The target was a GTP-binding protein from Pseudomonadota, or possibly one domain of it: MPLEHHPLNREFPEFKDTMRSLLQSDAHFARLAGEYQTLDSRIYEVEDGNQALDDSVLHGLKVQRVALKDEIARILKGAKG

The starting binder was an antibody Fv: VH: QVQLQESGPGLVKPSETLSLTCTVSGFPVSKYMLHWVRQAPGKGLEWLGVIALGDLELYNTPFTSRLTISVDTSKNQFSLKLSSVTAADTAVYYCARTSDNLFMHWGQGTLVTVSS VL: EIVLTQSPDFQSVTPKEKVTITCRASQSIDDKLHWYQQKPDQSPKLLIKHASTLESGIPSRFSGSGSGTDFTLTINSLEAEDAATYYCQQSWSYPWTFGQGTKLEIK

A model of the two together, with the target as the first chain:
């Protein structure tokens, strides 16, 4: 299975305009998006071999990424309406 | 190893467009939140803008009509264009990558002087 | 826009003394306040993240405290290499902003 990022614009392709609007208008969404991007990039760097991390800690980061994605999805769906 | 390096002309004439490129290595440019920050000589740091989530730009309020940040994924670069420059735009320009909304990686900076 | 006001703008300090720098935000920013050190002709360097968490590799003489609107950076026993300009920066909301800076010099 190829190693890949899970960026928000790939996870939520139909919400691009909504994301642009919320990044400008909703500080909470903007912070969540930044946190998600960071967490996704850290997971990628560990799996690519650029950073070492225990498997149990890596699993915890992946669970956090799912939680962030779910919160982001809720905000996006609510705003798109 | 993550590296960022600014490049572009060091001298720009008033009313023209300042154009800078940040060449990055160690990570794909399209997958990270990437910023421009500047510092006028002897002054503090000023956040200019970010390109977020692949292609979503946000600009600091005074720059919304003059600033463009864009990405070239084929060259692994992102760029800044600032139009209609004046002497007030003379500064060291930094490109930077954030992690967890923190400026963890910076370029070395490039001085751009706006003068006739 | 969230304005960050640092105090003092400048301080001349004796080695081994305790130094305190403050940053006041124009509105509550929770713990989304970070401290950077910048030496002449260098890029900024992260010292303290999220108001109080020391970044990896930063000496333990640096500490941060505060939340909401009032934040403090402390250097408990100043060393000569700590002569630099210090900036607070908020990531609570866009546009991100920096304080005006505090320049520390060694007496």
């Amino acid at each position: 299975m190829p190693l890949e990022h899970h960026p928000l614009n790939r996870e939520f392709p139909e919400f691009k305009d909504t994301m642009r609007s919320l990044l400008q208008s909703d500080a909470h969404f903007a912070r969540l998006a930044g946190e998600y991007q960071t967490l996704d990039s850290r997971i990628y760097e560990v799996e690519d071999g650029n950073q070492a991390l225990d498997d149990s800690v890596l699993h915890g980061l992946k669970v956090q990424r799912v939680a962030l994605k779910d919160e982001i999805a809720r905000i996006l769906k609510g705003a798109k309406g | 190893q993550v590296q960022l390096q600014e490049s572009g002309p060091g001298l720009v004439k008033p009313s023209e467009t300042l154009s800078l490129t940040c060449t990055v290595s160690g990570f794909p440019v399209s997958k990270y939140m990437l910023h421009w920050v500047r510092q006028a000589p002897g002054k503090g740091l000023e956040w200019l803008g970010v390109i977020a989530l692949g292609d979503l730009e946000l600009y600091n309020t005074p720059f919304t009509s003059r600033l463009t940040i864009s990405v070239d994924t084929s060259k692994n670069q992102f760029s800044l264009k600032l139009s209609s420059v004046t002497a007030a735009d003379t500064a060291v320009y930094y490109c930077a990558r954030t992690s967890d909304n923190l400026f963890m990686h910076w370029g070395q900076g490039t001085l751009v002087t706006v003068s006739s | 826009e969230i304005v960050l006001t640092q105090s003092p703008d400048f301080q001349s300090v004796t080695p081994k003394e305790k130094v305190t720098i403050t940053c006041r935000a124009s509105q509550s920013i929770d713990d989304k306040l970070h401290w950077y050190q910048q030496k002449p002709d260098q890029s900024p360097k992260l010292l303290i993240k999220h108001a109080s968490t020391l970044e990896s590799g930063i000496p333990s003489r640096f500490s941060g405290s505060g939340s909401g609107t009032d934040f403090t950076l402390t250097i408990n026993s100043l060393e000569a290499e700590d002569a630099a300009t210090y900036y607070c920066q908020q990531s609570w909301s866009y546009p991100w902003t920096f304080g005006q800076g505090t320049k520390l010099e060694i007496k």

The site was largely helical. Heavy-chain Lys31, Tyr32 and Met33, in CDR-H1, met target His5, Gln37, Ser41 and Glu45. CDR-H2 reached target Leu8, Asn9 and the stretch from Lys16 to Gln24, while CDR-H3 lay beside target Arg31, Glu35 and Thr38. The light chain rested against target Ala30 and Arg31. Numbering here is sequential along each chain.

All structures and outcomes were computed rather than measured, with each effect drawn from a comparison of predicted interfaces. Every variant was made from, and judged against, the current lead, initially the starting design.

## Heavy-chain Ser99 to glutamate

Glutamate in place of heavy-chain Ser99 was expected to reduce affinity. The serine, in CDR-H3, had only grazed target Thr38. The variant could not be placed reliably on the target, which left the loss unexplained.

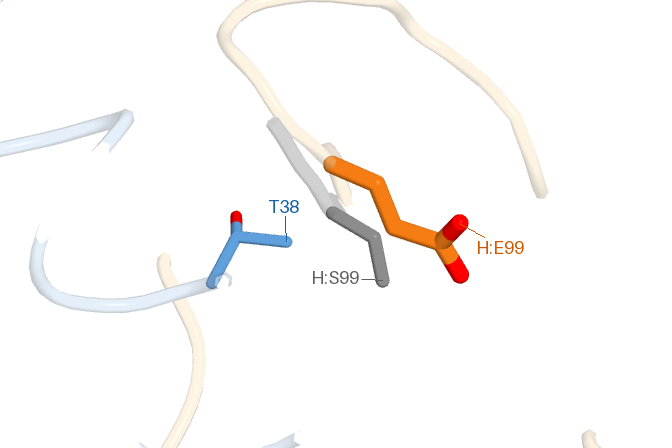
Glutamate (orange) in place of heavy-chain Ser99 (gray), with target Thr38 (blue). These views use one predicted model apiece and draw its polar contacts as dashes; a bond that most other predictions lack is treated as absent in the text.

## Light-chain Tyr94 to methionine

Methionine in place of light-chain Tyr94 brought a large predicted loss. This CDR-L3 tyrosine had rested on target Ala30, and without it no dependable binding mode emerged. A flat ring may cover the small alanine better than a flexible chain can.

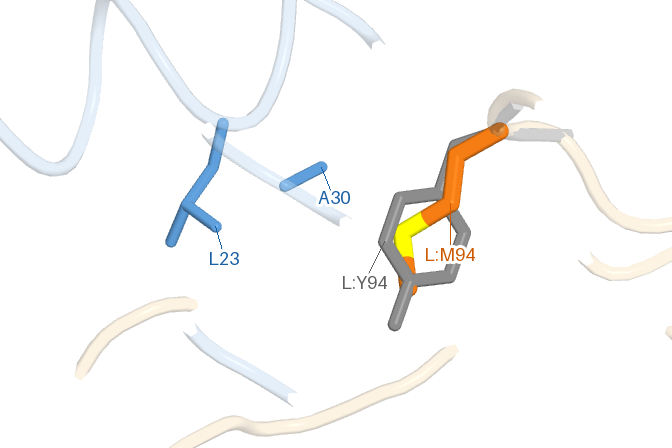
Methionine in place of light-chain Tyr94, overlaid on the earlier design's pose, with target Leu23 and Ala30.

## Light-chain Ser91 to valine

With valine in place of light-chain Ser91, computed binding went down sharply. The CDR-L3 serine had made only marginal contact with target Arg31, yet the variant's placement became uncertain. A branched side chain may have crowded the loop.

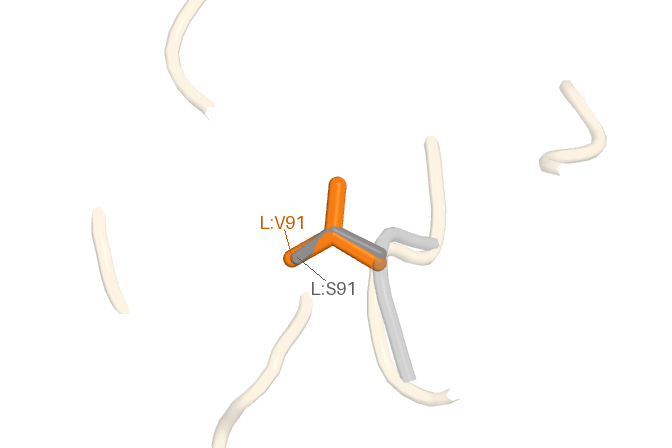
Valine in place of light-chain Ser91, overlaid on the earlier design's pose.

## Heavy-chain Lys31 to tyrosine

Tyrosine in place of heavy-chain Lys31 was expected to enhance affinity. Like the lysine, it lay against target His5 and made a backbone hydrogen bond to target Gln37, but it also reached target Pro7. Next door, heavy-chain Tyr32 gained contact with target Gln37. Aromatic rings fit well against histidine and proline, which plausibly contributed. This variant became the current lead.

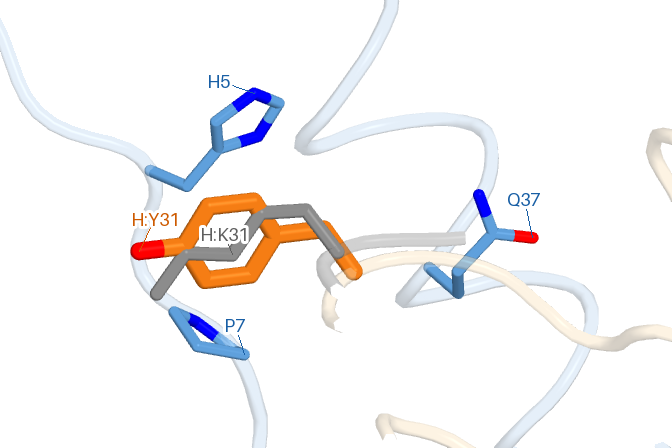
Tyrosine in place of heavy-chain Lys31, with target His5, Pro7 and Gln37.

## Heavy-chain Leu56 to glycine

Glycine in place of heavy-chain Leu56 was predicted to be very damaging. In the current lead, this CDR-H2 leucine nestled among target Lys16, Met19, Arg20 and Leu23; the variant gave no trustworthy complex. Glycine probably removed a hydrophobic anchor and loosened the loop as well.

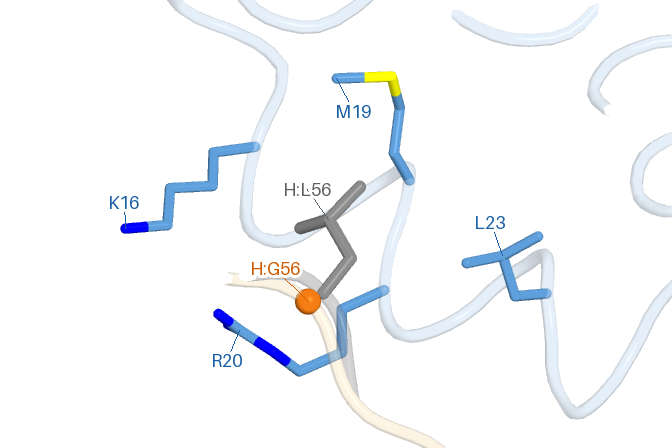
Glycine in place of heavy-chain Leu56, overlaid on the earlier design's pose, with target Lys16, Met19, Arg20 and Leu23.

## Light-chain Trp92 to glutamine

Glutamine in place of light-chain Trp92 was predicted to be harmful. The CDR-L3 tryptophan had lain against target Arg31 and made a backbone hydrogen bond to it, whereas glutamine merely brushed target Ala27. The binder shifted, and heavy-chain Tyr31 traded its contacts with target Pro7 and Gln37 for others. An aromatic face against the arginine may have helped fix the orientation.

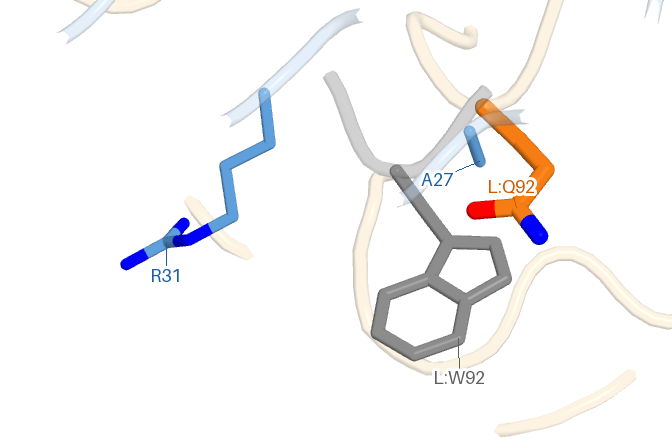
Glutamine in place of light-chain Trp92, with target Ala27 and Arg31.

## Heavy-chain Ser99 to arginine

Arginine in place of heavy-chain Ser99 gave a predicted loss. It made fuller contact with target Thr38 than serine had, but brought a positive charge close to target Arg42. Among other rearrangements, heavy-chain Asn101 lost its hydrogen bond to the backbone of target Arg31. Repulsion may have outweighed the added packing.

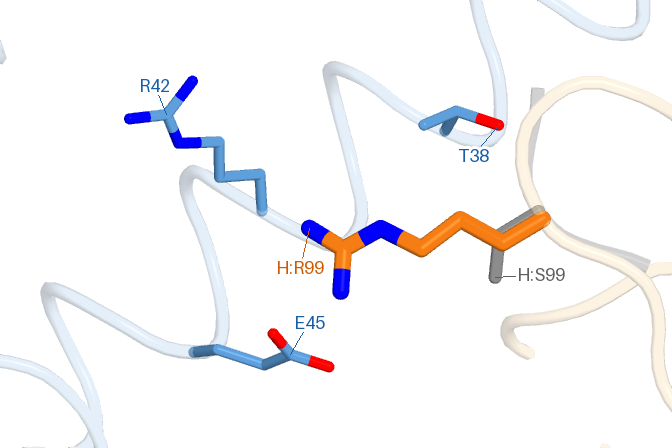
Arginine in place of heavy-chain Ser99, with target Thr38, Arg42 and Glu45.

## Heavy-chain Glu57 to tryptophan

Tryptophan in place of heavy-chain Glu57 was predicted to be tolerated, with little change either way. A salt bridge from CDR-H2 to target Arg20 gave way to packing against the same residue. Arginine pairs with both carboxylates and aromatic rings, so one interaction may have compensated for the other. The current lead kept its glutamate.

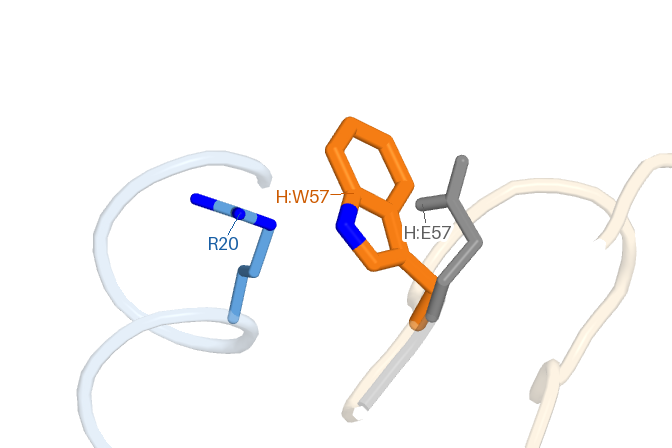
Tryptophan in place of heavy-chain Glu57, with target Arg20.

## Light-chain Ser91 to aspartate

Aspartate in place of light-chain Ser91 was expected to reduce affinity greatly. Although the serine lay at the fringe of target Arg31, an opposite charge here yielded no reliable complex. Together with the valine result, this suggested a position with little room for anything larger than serine.

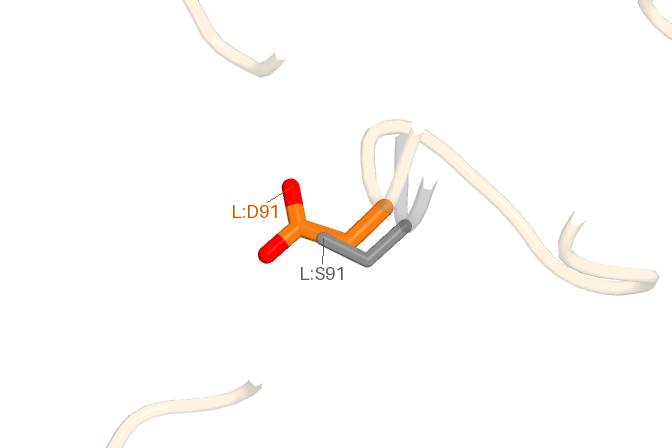
Aspartate in place of light-chain Ser91.

## Heavy-chain Met33 to lysine

With lysine in place of heavy-chain Met33, the predicted loss was large. The methionine had sat against target Ala33 in the current lead, and the variant's binding mode was unresolved. Lysine is similarly long and flexible, so the cost of burying its charge was a likely cause.

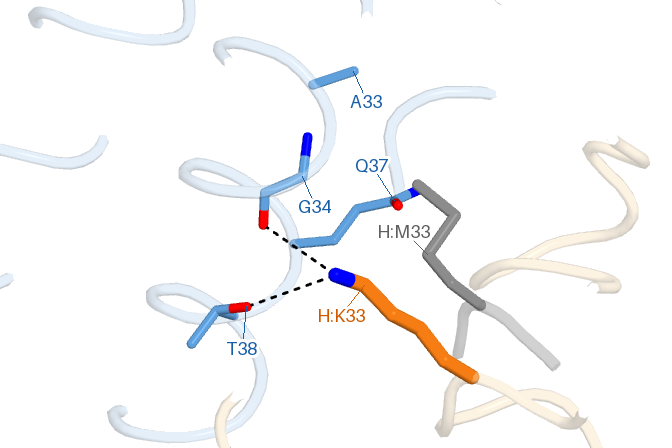
Lysine in place of heavy-chain Met33, with target Ala33, Gly34, Gln37 and Thr38.

## Heavy-chain Leu53 to arginine

Arginine in place of heavy-chain Leu53 was predicted to be severely harmful. This CDR-H2 leucine had touched target Leu8 and made a backbone hydrogen bond to target Asn9. The variant could not be positioned with confidence, perhaps because a long, charged side chain did not suit a space filled by a nonpolar one.

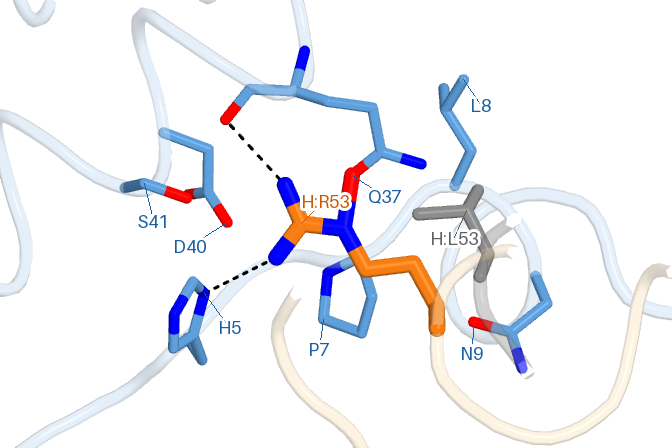
Arginine in place of heavy-chain Leu53, with target residues including Leu8, Asn9 and Gln37.

## Heavy-chain Asp100 to phenylalanine

With phenylalanine in place of heavy-chain Asp100, computed binding went up. The CDR-H3 aspartate had sat near the like charge of target Glu35. Phenylalanine preserved the packing and backbone hydrogen bond with target Thr38 and spread onto target Glu35 and Leu39. Changes elsewhere included a hydrogen bond from heavy-chain Tyr32 to target Glu45. Relief of repulsion and broader coverage of the helix probably both helped. The variant, which also carried heavy-chain Tyr31, became the current lead.

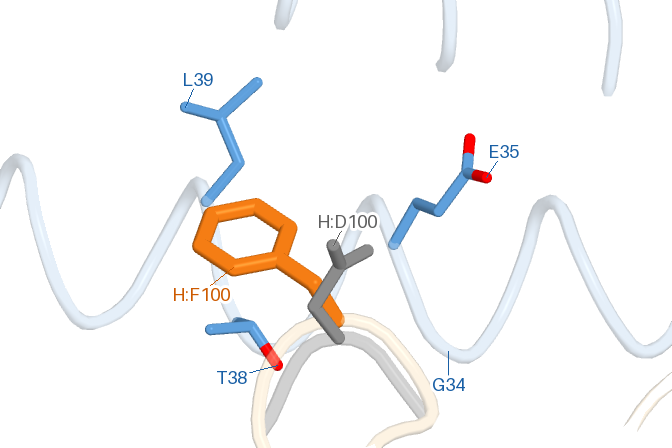
Phenylalanine in place of heavy-chain Asp100, with target Gly34, Glu35, Thr38 and Leu39.

## Heavy-chain Leu53 to glutamine

Glutamine in place of heavy-chain Leu53 produced a large predicted loss. The leucine now lay against target Asn9 and Gln37; glutamine formed hydrogen bonds to both and touched target Leu8. Elsewhere, some contacts appeared while those with target Pro7 and Ala33 lapsed. These changes did not readily explain so large a loss, though new hydrogen bonds do not always repay the cost of stripping water from an amide.

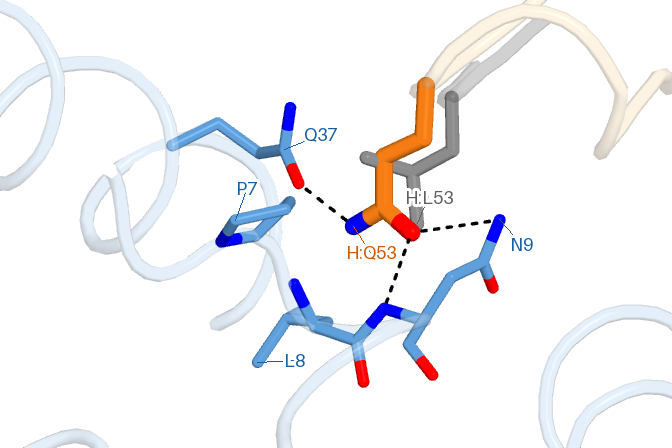
Glutamine in place of heavy-chain Leu53, with target Pro7, Leu8, Asn9 and Gln37.

## Heavy-chain Leu53 to asparagine

Asparagine in place of heavy-chain Leu53 was predicted to be highly damaging. No credible arrangement replaced the leucine's contacts with target Asn9 and Gln37. Because polar side chains of quite different lengths all fared badly here, hydrophobic character seemed to matter more than size alone.

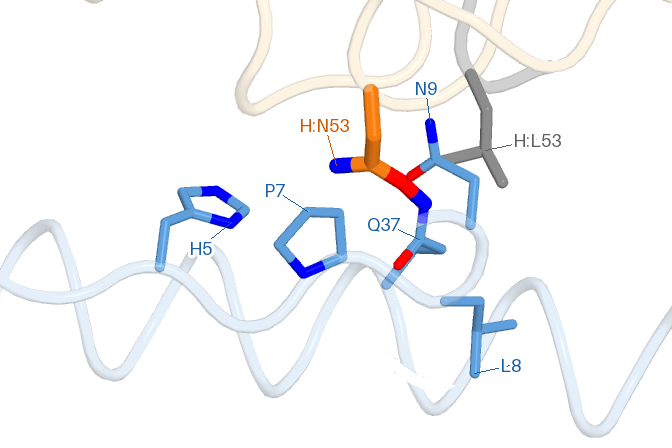
Asparagine in place of heavy-chain Leu53, with target His5, Pro7, Leu8, Asn9 and Gln37.

## Heavy-chain Asn101 to lysine

Lysine in place of heavy-chain Asn101 sent computed binding down steeply. The CDR-H3 asparagine had hydrogen-bonded to the backbone of target Arg31 and lain against target Gly34, while the variant had no well-defined placement. So close an approach to the helix may have left no room for a long, positive side chain.

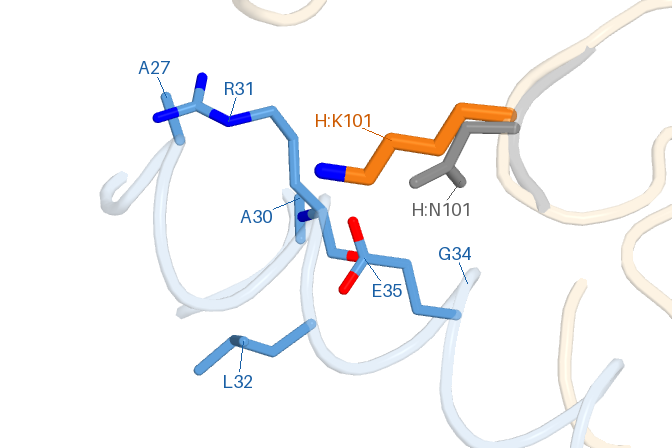
Lysine in place of heavy-chain Asn101, overlaid on the earlier design's pose, with target residues including Arg31, Gly34 and Glu35.

## Heavy-chain Ser99 to glutamate

Glutamate in place of heavy-chain Ser99 was predicted to be advantageous this time. Where serine had only skimmed target Thr38, glutamate settled against it and formed a salt bridge with target Arg42. Heavy-chain Tyr31 left target Pro7 and gained contact with target Ser41 and Tyr44.

Charge pairing fitted both this gain and the loss with arginine, but could not be the whole explanation, since the same glutamate had been unfavorable in the starting design. Heavy-chain Tyr31 and Phe100 had arrived since then. Removing the adjacent negative charge of Asp100 may have made glutamate acceptable, although no variant separated the two influences. This variant became the current lead.

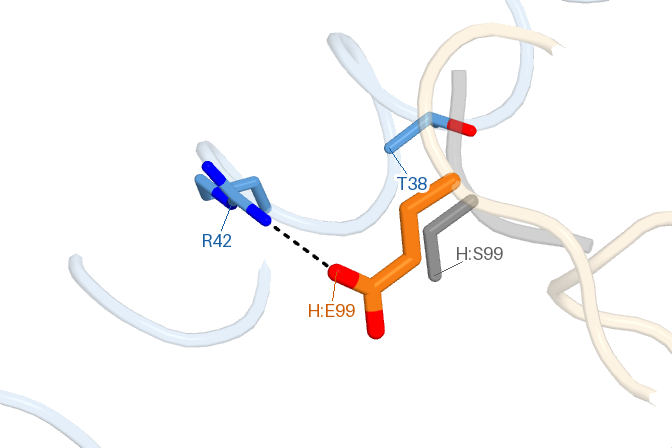
Glutamate in place of heavy-chain Ser99, with target Thr38 and Arg42.

## Heavy-chain Asp55 to glutamate

Glutamate in place of heavy-chain Asp55 left computed binding about the same. The longer CDR-H2 residue retained the salt bridge with target Lys16 and the backbone hydrogen bond to target Arg20, and added a hydrogen bond to target Asn9. Lost packing by heavy-chain Tyr31 and Tyr32 may have offset this. The mutation was not carried forward.

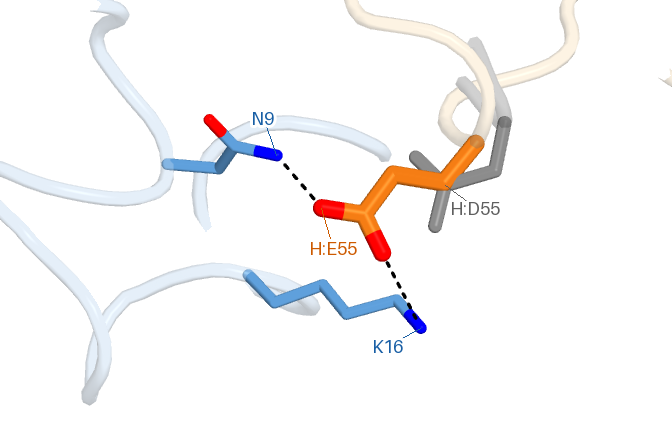
Glutamate in place of heavy-chain Asp55, with target Asn9 and Lys16.

## Light-chain Trp92 to tyrosine

Tyrosine in place of light-chain Trp92 was predicted to be harmless, without a clear gain. Unlike glutamine, it preserved both the packing and the backbone hydrogen bond with target Arg31, suggesting that either aromatic ring could serve. The current lead retained tryptophan.

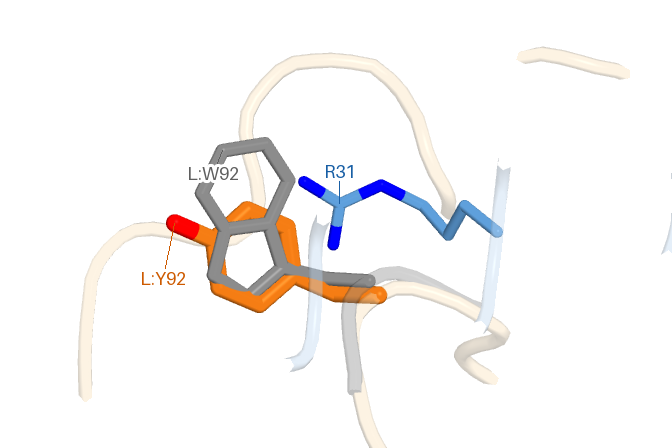
Tyrosine in place of light-chain Trp92, with target Arg31.

## The resulting design and the target's preferences

The best design overall combined heavy-chain Tyr31, Glu99 and Phe100, for a large predicted gain over the start: VH: QVQLQESGPGLVKPSETLSLTCTVSGFPVSYYMLHWVRQAPGKGLEWLGVIALGDLELYNTPFTSRLTISVDTSKNQFSLKLSSVTAADTAVYYCARTEFNLFMHWGQGTLVTVSS VL: EIVLTQSPDFQSVTPKEKVTITCRASQSIDDKLHWYQQKPDQSPKLLIKHASTLESGIPSRFSGSGSGTDFTLTINSLEAEDAATYYCQQSWSYPWTFGQGTKLEIK

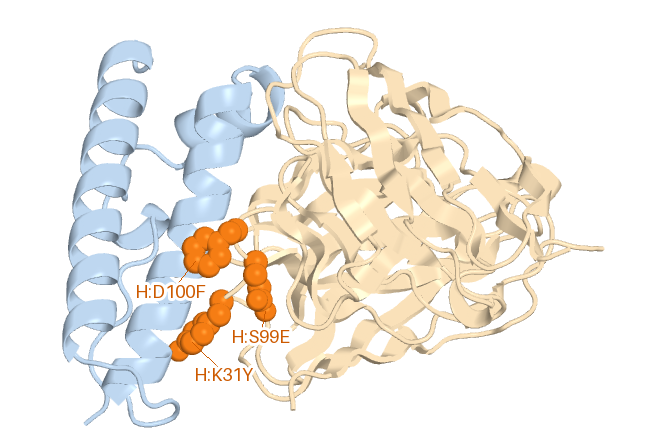
The final complex, with the target in pale blue, the binder in pale orange and the mutated side chains as orange spheres.

The predictions favored aromatic coverage of the target's surface: heavy-chain Tyr31 against target His5, Ser41 and Tyr44, heavy-chain Phe100 across target Glu35, Thr38 and Leu39, light-chain Tyr94 on target Ala30, and tryptophan or tyrosine at light-chain position 92 against target Arg31. They also favored nonpolar side chains at heavy-chain positions 33, 53 and 56, and compact polar ones at heavy-chain position 101 and light-chain position 91.

Acidic residues suited the target's basic side chains. Either aspartate or glutamate at heavy-chain position 55 paired with target Lys16, and heavy-chain Glu99 paired with target Arg42 once the other two mutations were present. Heavy-chain position 57, facing target Arg20, accepted glutamate or tryptophan.

The predictions disfavored like charges near target Glu35 or Arg42, larger residues in place of light-chain Ser91 or heavy-chain Asn101, and the loss of the CDR-L3 rings. They also weighed heavily against removing the nonpolar anchors or making them polar, even when the modelled replacement formed new hydrogen bonds.